The target is a pyridoxamine 5'-phosphate oxidase family protein from Candidatus Saccharibacteria, possibly a single domain of it. Its binding site combines several strands, a short helix and neighbouring loops.

Target sequence: MNNFNSVRVGCLATTNADGSPRATPLHFALTDTQLVWLSSETAVHSQNISRDPRVSFTMWKSPTIALRIDGTARVASGDEARALTRAFREKLGNSPKLPGAFVYAVDRVK

Starting binder, a 93-residue minibinder: MRRIEELLRELREVLESAGVENAAEEERRFAERLYAFIREHRNSSDFKGEFDDFVDVASFSGLPADDDAADEAISRILAELMRAAAEYARSLS

The predicted pose of the binder on its target:
Amino acid sequence: MNNFNSVRVGCLATTNADGSPRATPLHFALTDTQLVWLSSETAVHSQNISRDPRVSFTMWKSPTIALRIDGTARVASGDEARALTRAFREKLGNSPKLPGAFVYAVDRVK
Amino acid sequence: MRRIEELLRELREVLESAGVENAAEEERRFAERLYAFIREHRNSSDFKGEFDDFVDVASFSGLPADDDAADEAISRILAELMRAAAEYARSLS
């Protein structure tokens, strides 16, 4: 019992333009080194990241088994984006997205 | 005419064609969330941004991971639903 592969949705914390917090449920994938999700750039949480890339992401299996990842979100491109998209689709391929979604990543410290 | 209801029927049909066993239940659950979303956000200054947040957690049990045609069809329906939802939200104001 060593990971959160069975957990499909976590909560992304971003900062609104007025400084207030926003919590957005998102489908996500984890690689050994990155947290990944796909979202349109027009979603409110994506607009928040464009303004202030600092985020926190929480996922949990039970009241006592949880993980929190803090970092800065960035848009992946090129070969990195392709690899992260594969990881996302392998886990969550039945999670439809609006056209033009970007690949967002947060680098994990390990 | 209720454009939202037409689009929800199309969604159900795509789910059925993709082999989703409980397509009617998936469509009903999504519809309930959609109407709740519309009521909650009808006066939002950024309805599209809120809608895009709302759909990022959308999922349908049993949808095949490798069905690009179903994913494309559902994405198209969701884009049309955003426009229909915005129109309906305005009628509630």
């Amino acid at each position: 019992m060593n990971n959160f592969n069975s957990v499909r949705v976590g909560c992304l914390a971003t900062t609104n333009a007025d400084g207030s917090p926003r919590a957005t449920p998102l489908h996500f994938a984890l690689t050994d080194t990155q947290l990944v999700w796909l979202s349109s750039e027009t979603a409110v949480h994506s607009q928040n990241i464009s303004r202030d890339p600092r985020v926190s992401f929480t996922m949990w299996k039970s009241p006592t088994i949880a993980l929190r990842i803090d970092g800065t979100a960035r848009v992946a491109s090129g070969d990195e984006a392709r690899a992260l998209t594969r990881a996302f689709r392998e886990k969550l391929g039945n999670s439809p997205k609006l056209p033009g979604a970007f690949v967002y990543a947060v680098d994990r410290v390990k | 005419m209720r454009r939202i209801e037409e689009l929800l029927r199309e969604l159900r049909e795509v789910l059925e064609s993709a082999g989703v066993e409980n397509a009617a239940e998936e469509e009903r659950r999504f519809a309930e969330r959609l109407y709740a979303f519309i009521r909650e956000h009808r006066n939002s200054s950024d309805f599209k941004g809120e809608f895009d947040d709302f759909v990022d957690v959308a999922s349908f049990s049993g949808l095949p991971a490798d069905d690009d045609a179903a994913d494309e069809a559902i994405s198209r329906i969701l884009a049309e639903l955003m426009r229909a939802a915005a129109e309906y939200a305005r009628s509630l104001s």

The site included the target's strand residues R22 and T24–H27, helix residues V44, H45 and Q47, and loops around S40–A43 and G93–P99. The binder faced it with helix 3, helix 4 and the loop between them. All structures and binding effects here were inferred by computation rather than observed.

## Mutant 1: A65G

A65G removed the methyl group from a binder loop residue that rested against target G93. With this substitution, the binder was predicted to bind about as well as the starting design, which was kept. The glycine only grazed target R89, G93 and N94, and binder D52 lost its hydrogen bond to target S40. Neither the methyl nor that bond seemed essential.

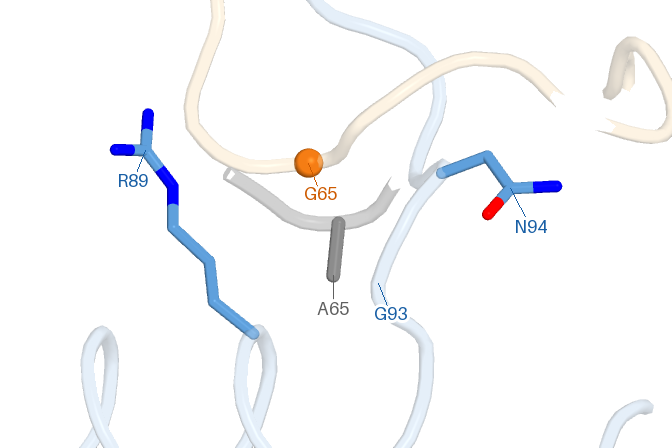
A65G near target R89, G93 and N94, with the old side chain in gray, the new one in orange and target residues in blue. Throughout, dashed lines are the polar contacts of just the one model drawn; the text counts only contacts that most of the models share.

## Mutant 2: A79Y

A79Y put a large aromatic ring on binder helix 4, where the alanine had no consistent target contact. It was likely neutral for binding and was not carried forward. The tyrosine found no lasting partner either, which probably explains the indifference, although the backbone of binder P64 gained a hydrogen bond to target N94.

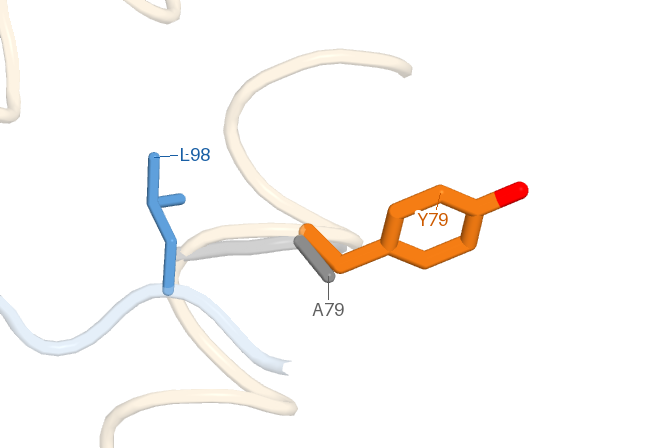
A79Y, shown with target L98.

## Mutant 3: K48L

K48L replaced a lysine on binder helix 3 that hydrogen-bonded to target T42. Predicted binding was weaker than in the best design so far, and the lysine stayed. Leucine cannot hydrogen-bond through its side chain, and it lost touch with the target. A new salt bridge from binder D56 to target K97 and a backbone bond from binder P64 to target N94 apparently did not compensate.

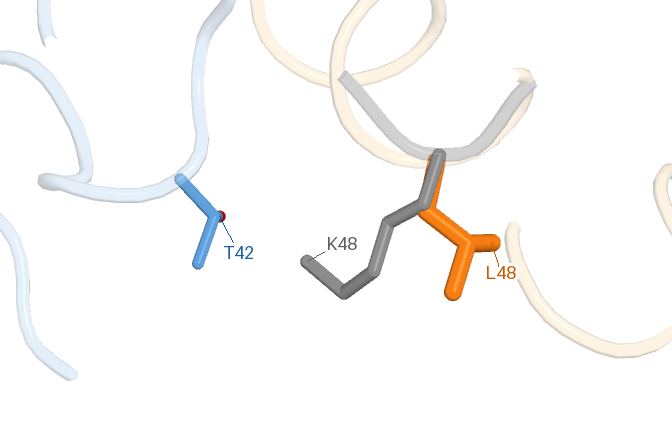
K48L, shown with target T42.

## Mutant 4: F60N

F60N changed a binder loop residue that lay against target P96 and hydrogen-bonded through its backbone to target N94. Judged against the best design so far, the mutant's modelled hold was looser, so it was dropped. The asparagine bonded to target H27 instead, while binder V55 and D56 came away from target L98 and L26. Trading an aromatic ring for a small polar group probably cost hydrophobic contact and shifted the loop.

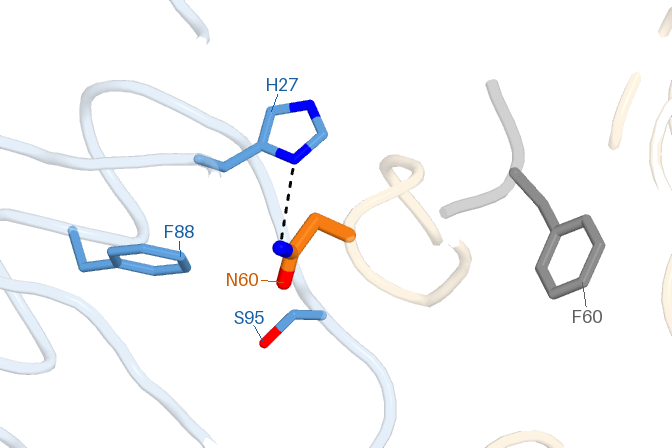
F60N with target H27, F88 and S95, the old binder overlaid on the new pose.

## Mutant 5: G49H

G49H added a bulky side chain on binder helix 3, where the glycine made a backbone-to-backbone hydrogen bond with target V44. With histidine there, the binder was predicted to bind far worse, and glycine was retained. The mutant could not be placed reliably on the target. The likely reason is that such a close approach of the main chains leaves no room for a ring.

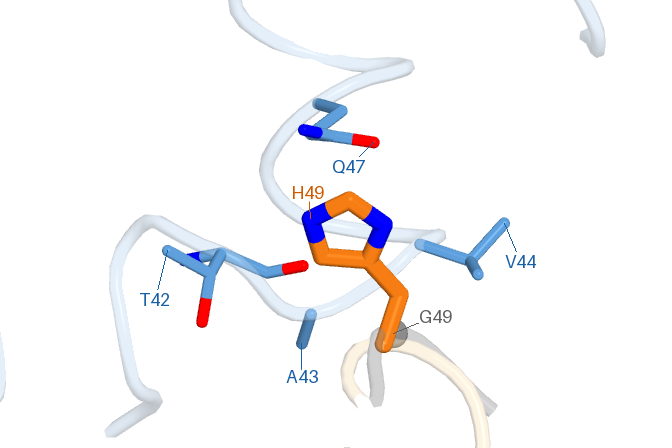
G49H, shown with target T42, A43, V44 and Q47.

## Mutant 6: L78D

L78D put a charge on binder helix 4 in place of a leucine that touched target P96. It was likely detrimental to binding and was set aside. The aspartate made no lasting contact, and helix 3 lost interactions with target L26, S40 and L98. A short carboxylate is a poor partner for a proline ring, and it may also have disturbed the packing of the binder's helices.

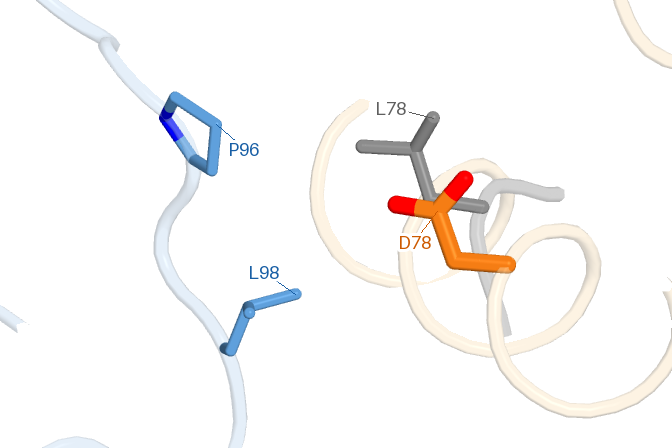
L78D, shown with target P96 and L98.

## Mutant 7: D56N

D56N neutralized a residue at the end of binder helix 3 that touched target L26 and S39, hydrogen-bonding to S39 and, through its backbone, to target H27. Binding was computed to be about as strong as in the best design so far, which remained unchanged. Asparagine kept the L26 contact and the S39 bond, though the H27 bond and binder L78's contact with target P96 disappeared. Size and polarity seemed to matter more here than charge.

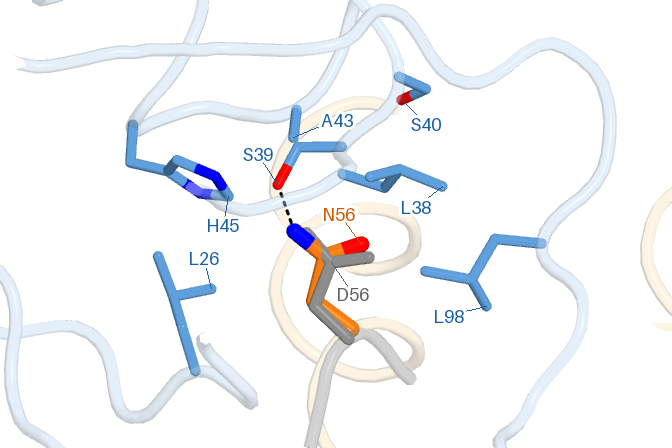
D56N among target L26, L38, S39, S40, A43, H45 and L98.

## Mutant 8: E50F

E50F replaced a glutamate on binder helix 3 that formed a salt bridge with target R22 and leaned against target V44. The mutant's predicted hold was much looser than that of the best design so far, and it was discarded. No dependable bound arrangement emerged. Phenylalanine might suit a valine neighbour, but it cannot pair with arginine's charge, which was probably the more important role.

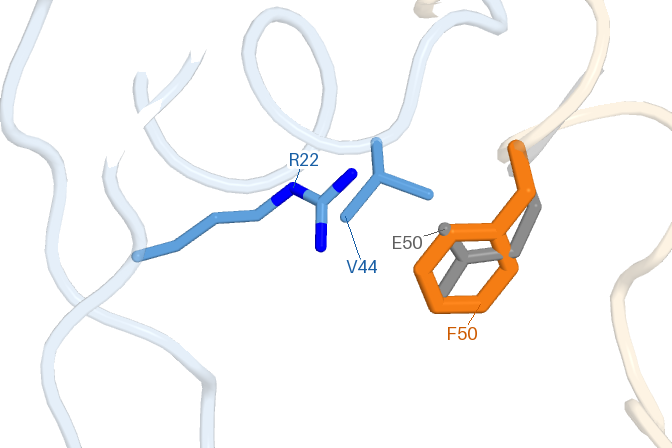
E50F, shown with target R22 and V44.

## Mutant 9: V57P

V57P altered the binder loop just after helix 3, where the valine touched target V9 and P25. With proline there, the binder was predicted to bind better, and this became the best design so far. The proline met target L98, while binder D56 left target S39 for closer contact and new hydrogen bonds with target H27. Proline restricts the backbone, so it may have settled the turn out of the helix in a favorable shape.

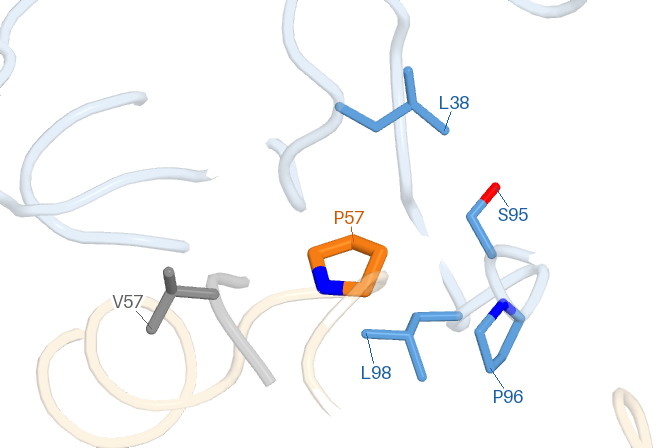
V57P with target L38, S95, P96 and L98, the old binder overlaid on the new pose.

## Mutant 10: P64Q

P64Q replaced a binder loop proline whose backbone hydrogen-bonded to target N94. It was likely very detrimental relative to the best design so far, so the proline stayed. The model gave no trustworthy placement for the mutant. Glutamine could in principle make the same backbone bond, which suggests that proline's value lay in shaping the loop.

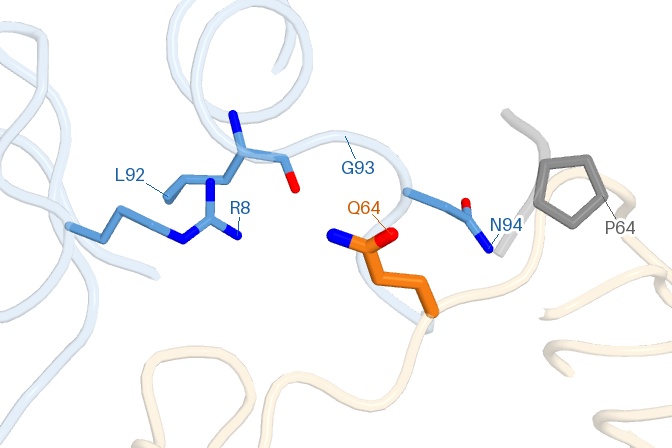
P64Q with target R8, L92, G93 and N94, the mutant overlaid on the earlier design's pose.

## Mutant 11: D52E

D52E lengthened an acidic side chain on binder helix 3 that touched target S40 and A43 and hydrogen-bonded to target T42. Predicted binding was stronger than in the best design so far, and the substitution was carried forward alongside V57P. Glutamate hydrogen-bonded to target S40, T42 and the backbone of A43, and also reached target L98. The extra methylene probably let the carboxylate sit better among the loop's hydroxyl and backbone groups.

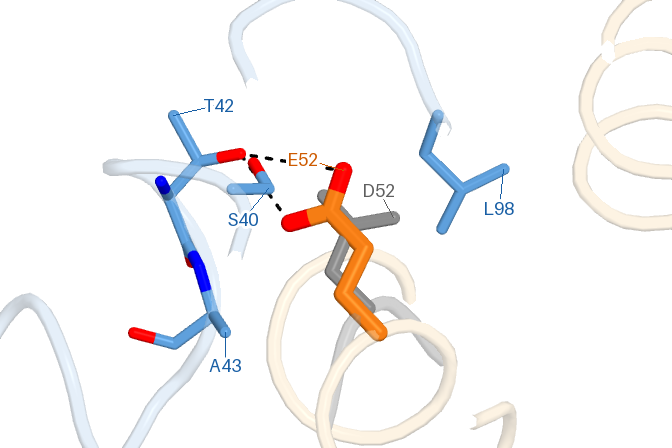
D52E, shown with target S40, T42, A43 and L98.

## Mutant 12: D71F

D71F exchanged an aspartate on binder helix 4, lying against target S95 and P96, for an aromatic residue. Against the best design so far, the computed hold was looser, and the aspartate was kept. The phenylalanine preserved both contacts and added target N94, so the contacts alone do not explain the loss. A large hydrophobic ring may fit poorly beside this mostly polar stretch.

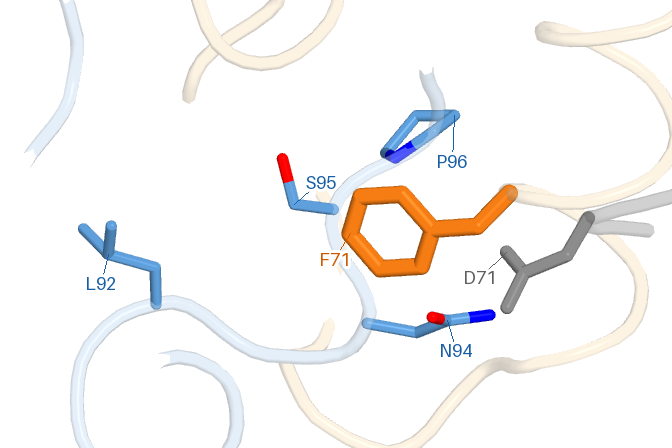
D71F, shown with target L92, N94, S95 and P96.

## Mutant 13: P57T

P57T revisited the binder's proline 57, which by then lay against target P96 and K97. With threonine, the binder was predicted to bind worse than the best design so far, and proline remained. The threonine touched target P25, and binder D56 swung back toward target S39. Threonine resembles the original valine in shape, and both fared worse than proline, consistent with a benefit from backbone restraint.

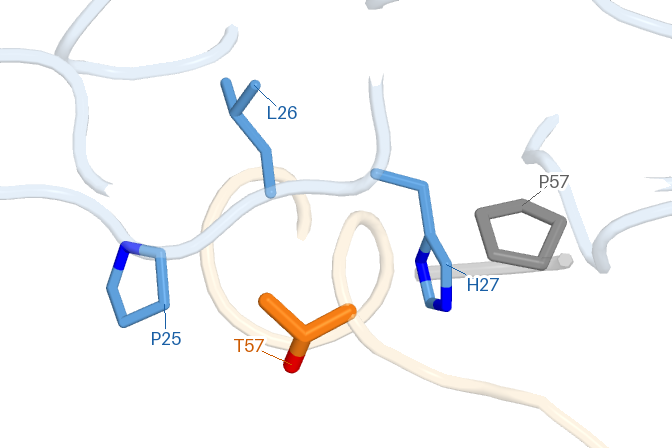
P57T with target P25, L26 and H27, the old binder overlaid on the new pose.

## Mutant 14: A58I

A58I enlarged a binder loop residue that touched target H27 and F88. It was likely beneficial for binding and joined V57P/D52E in the best design so far. The isoleucine only brushed H27, while binder P57 moved onto target P25 and binder D56 regained its bond to target S39. D56 had shifted the same way in P57T, so that change does not account for the gain. Isoleucine may have acted indirectly, by supporting the loop.

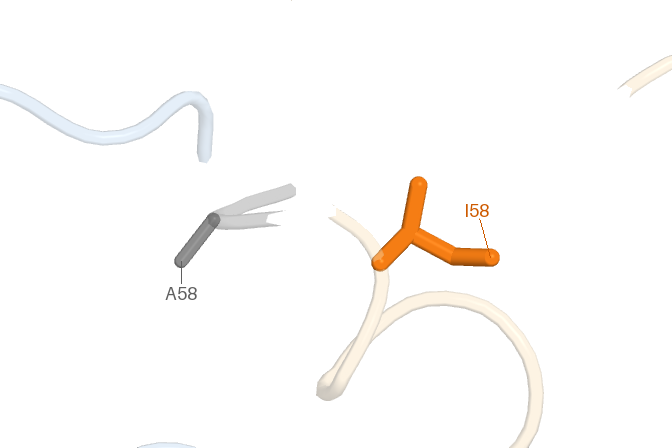
A58I, with the old binder overlaid on the new pose and no target residue near enough to draw.

## Mutant 15: E50K

E50K reversed the charge of the binder glutamate that paired with target R22 and touched target V44. Modelled binding was far weaker than in the best design so far, and the mutant was dropped. Lysine made only glancing contact with either residue, and binder D53 lost its hydrogen bond to target T24. Repulsion from R22 probably contributed; together with E50F, this pointed to a need for negative charge.

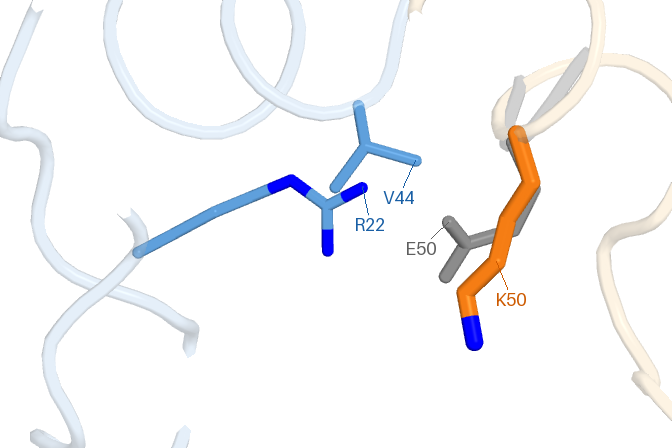
E50K, shown with target R22 and V44.

## Mutant 16: A65P

A65P changed a binder loop residue that now made a backbone-to-backbone hydrogen bond with target N94. Its predicted hold was neither firmer nor looser than that of the best design so far, and alanine stayed. Proline preserved the bond. As glycine had also been tolerated, this position seemed to depend little on its side chain.

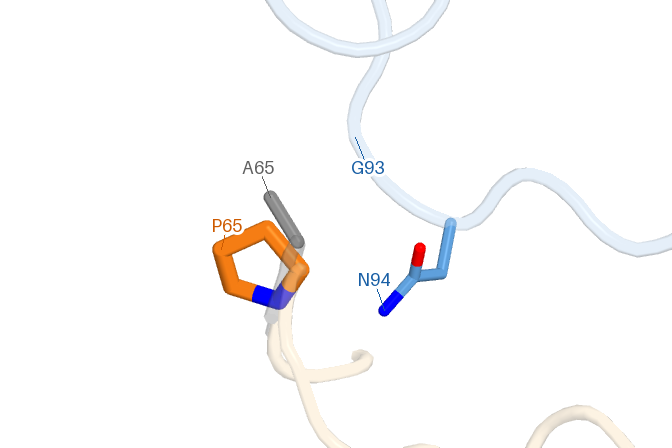
A65P, shown with target G93 and N94.

## Mutant 17: R90K

R90K swapped basic residues near the end of binder helix 4, where the arginine had no consistent target contact. With lysine, the binder was predicted to bind about equally well, and the substitution was not kept. Binder L63 lost contact with target P96, but the lysine itself stayed clear of the target, which probably explains the small effect.

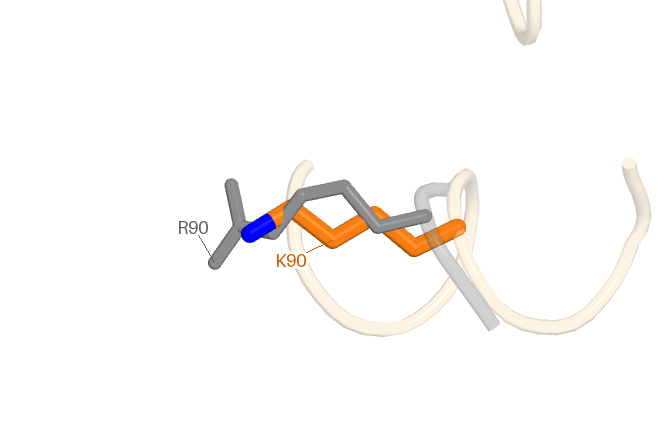
R90K, with no target residue near enough to draw.

## The final design and the target's preferences

The best design overall was D52E/V57P/A58I. It had a confidently modelled interface and was predicted to bind far better than the starting design.

Final sequence: MRRIEELLRELREVLESAGVENAAEEERRFAERLYAFIREHRNSSDFKGEFEDFVDPISFSGLPADDDAADEAISRILAELMRAAAEYARSLS

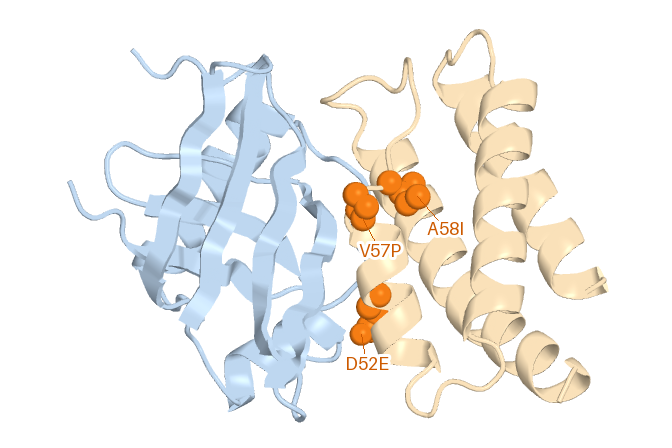
The final complex, with the target in pale blue, the binder in pale orange and side chains that differ from the start as orange spheres.

The predictions favored a closely fitted, polar helix 3. On the binder, this meant glycine at 49 against target V44, an acid at 50 for target R22, glutamate at 52 for the target's S40–A43 loop, and a hydrogen-bonding side chain at 48 for target T42. Binder D53, never varied, also engaged target R22, T24, V44 and H45, while position 56 accepted aspartate or asparagine.

In the binder's loop, the predictions favored prolines at 57 and 64, isoleucine at 58 and phenylalanine over asparagine at 60. On helix 4, they preferred leucine to aspartate at 78, near target P96. Binder positions 65, 79 and 90 tolerated the substitutions tried. The changes to avoid were bulk at 49, loss of the acid at 50, replacement of either proline, polar side chains at 60 and 78, and hydrophobic ones at 48 and 71.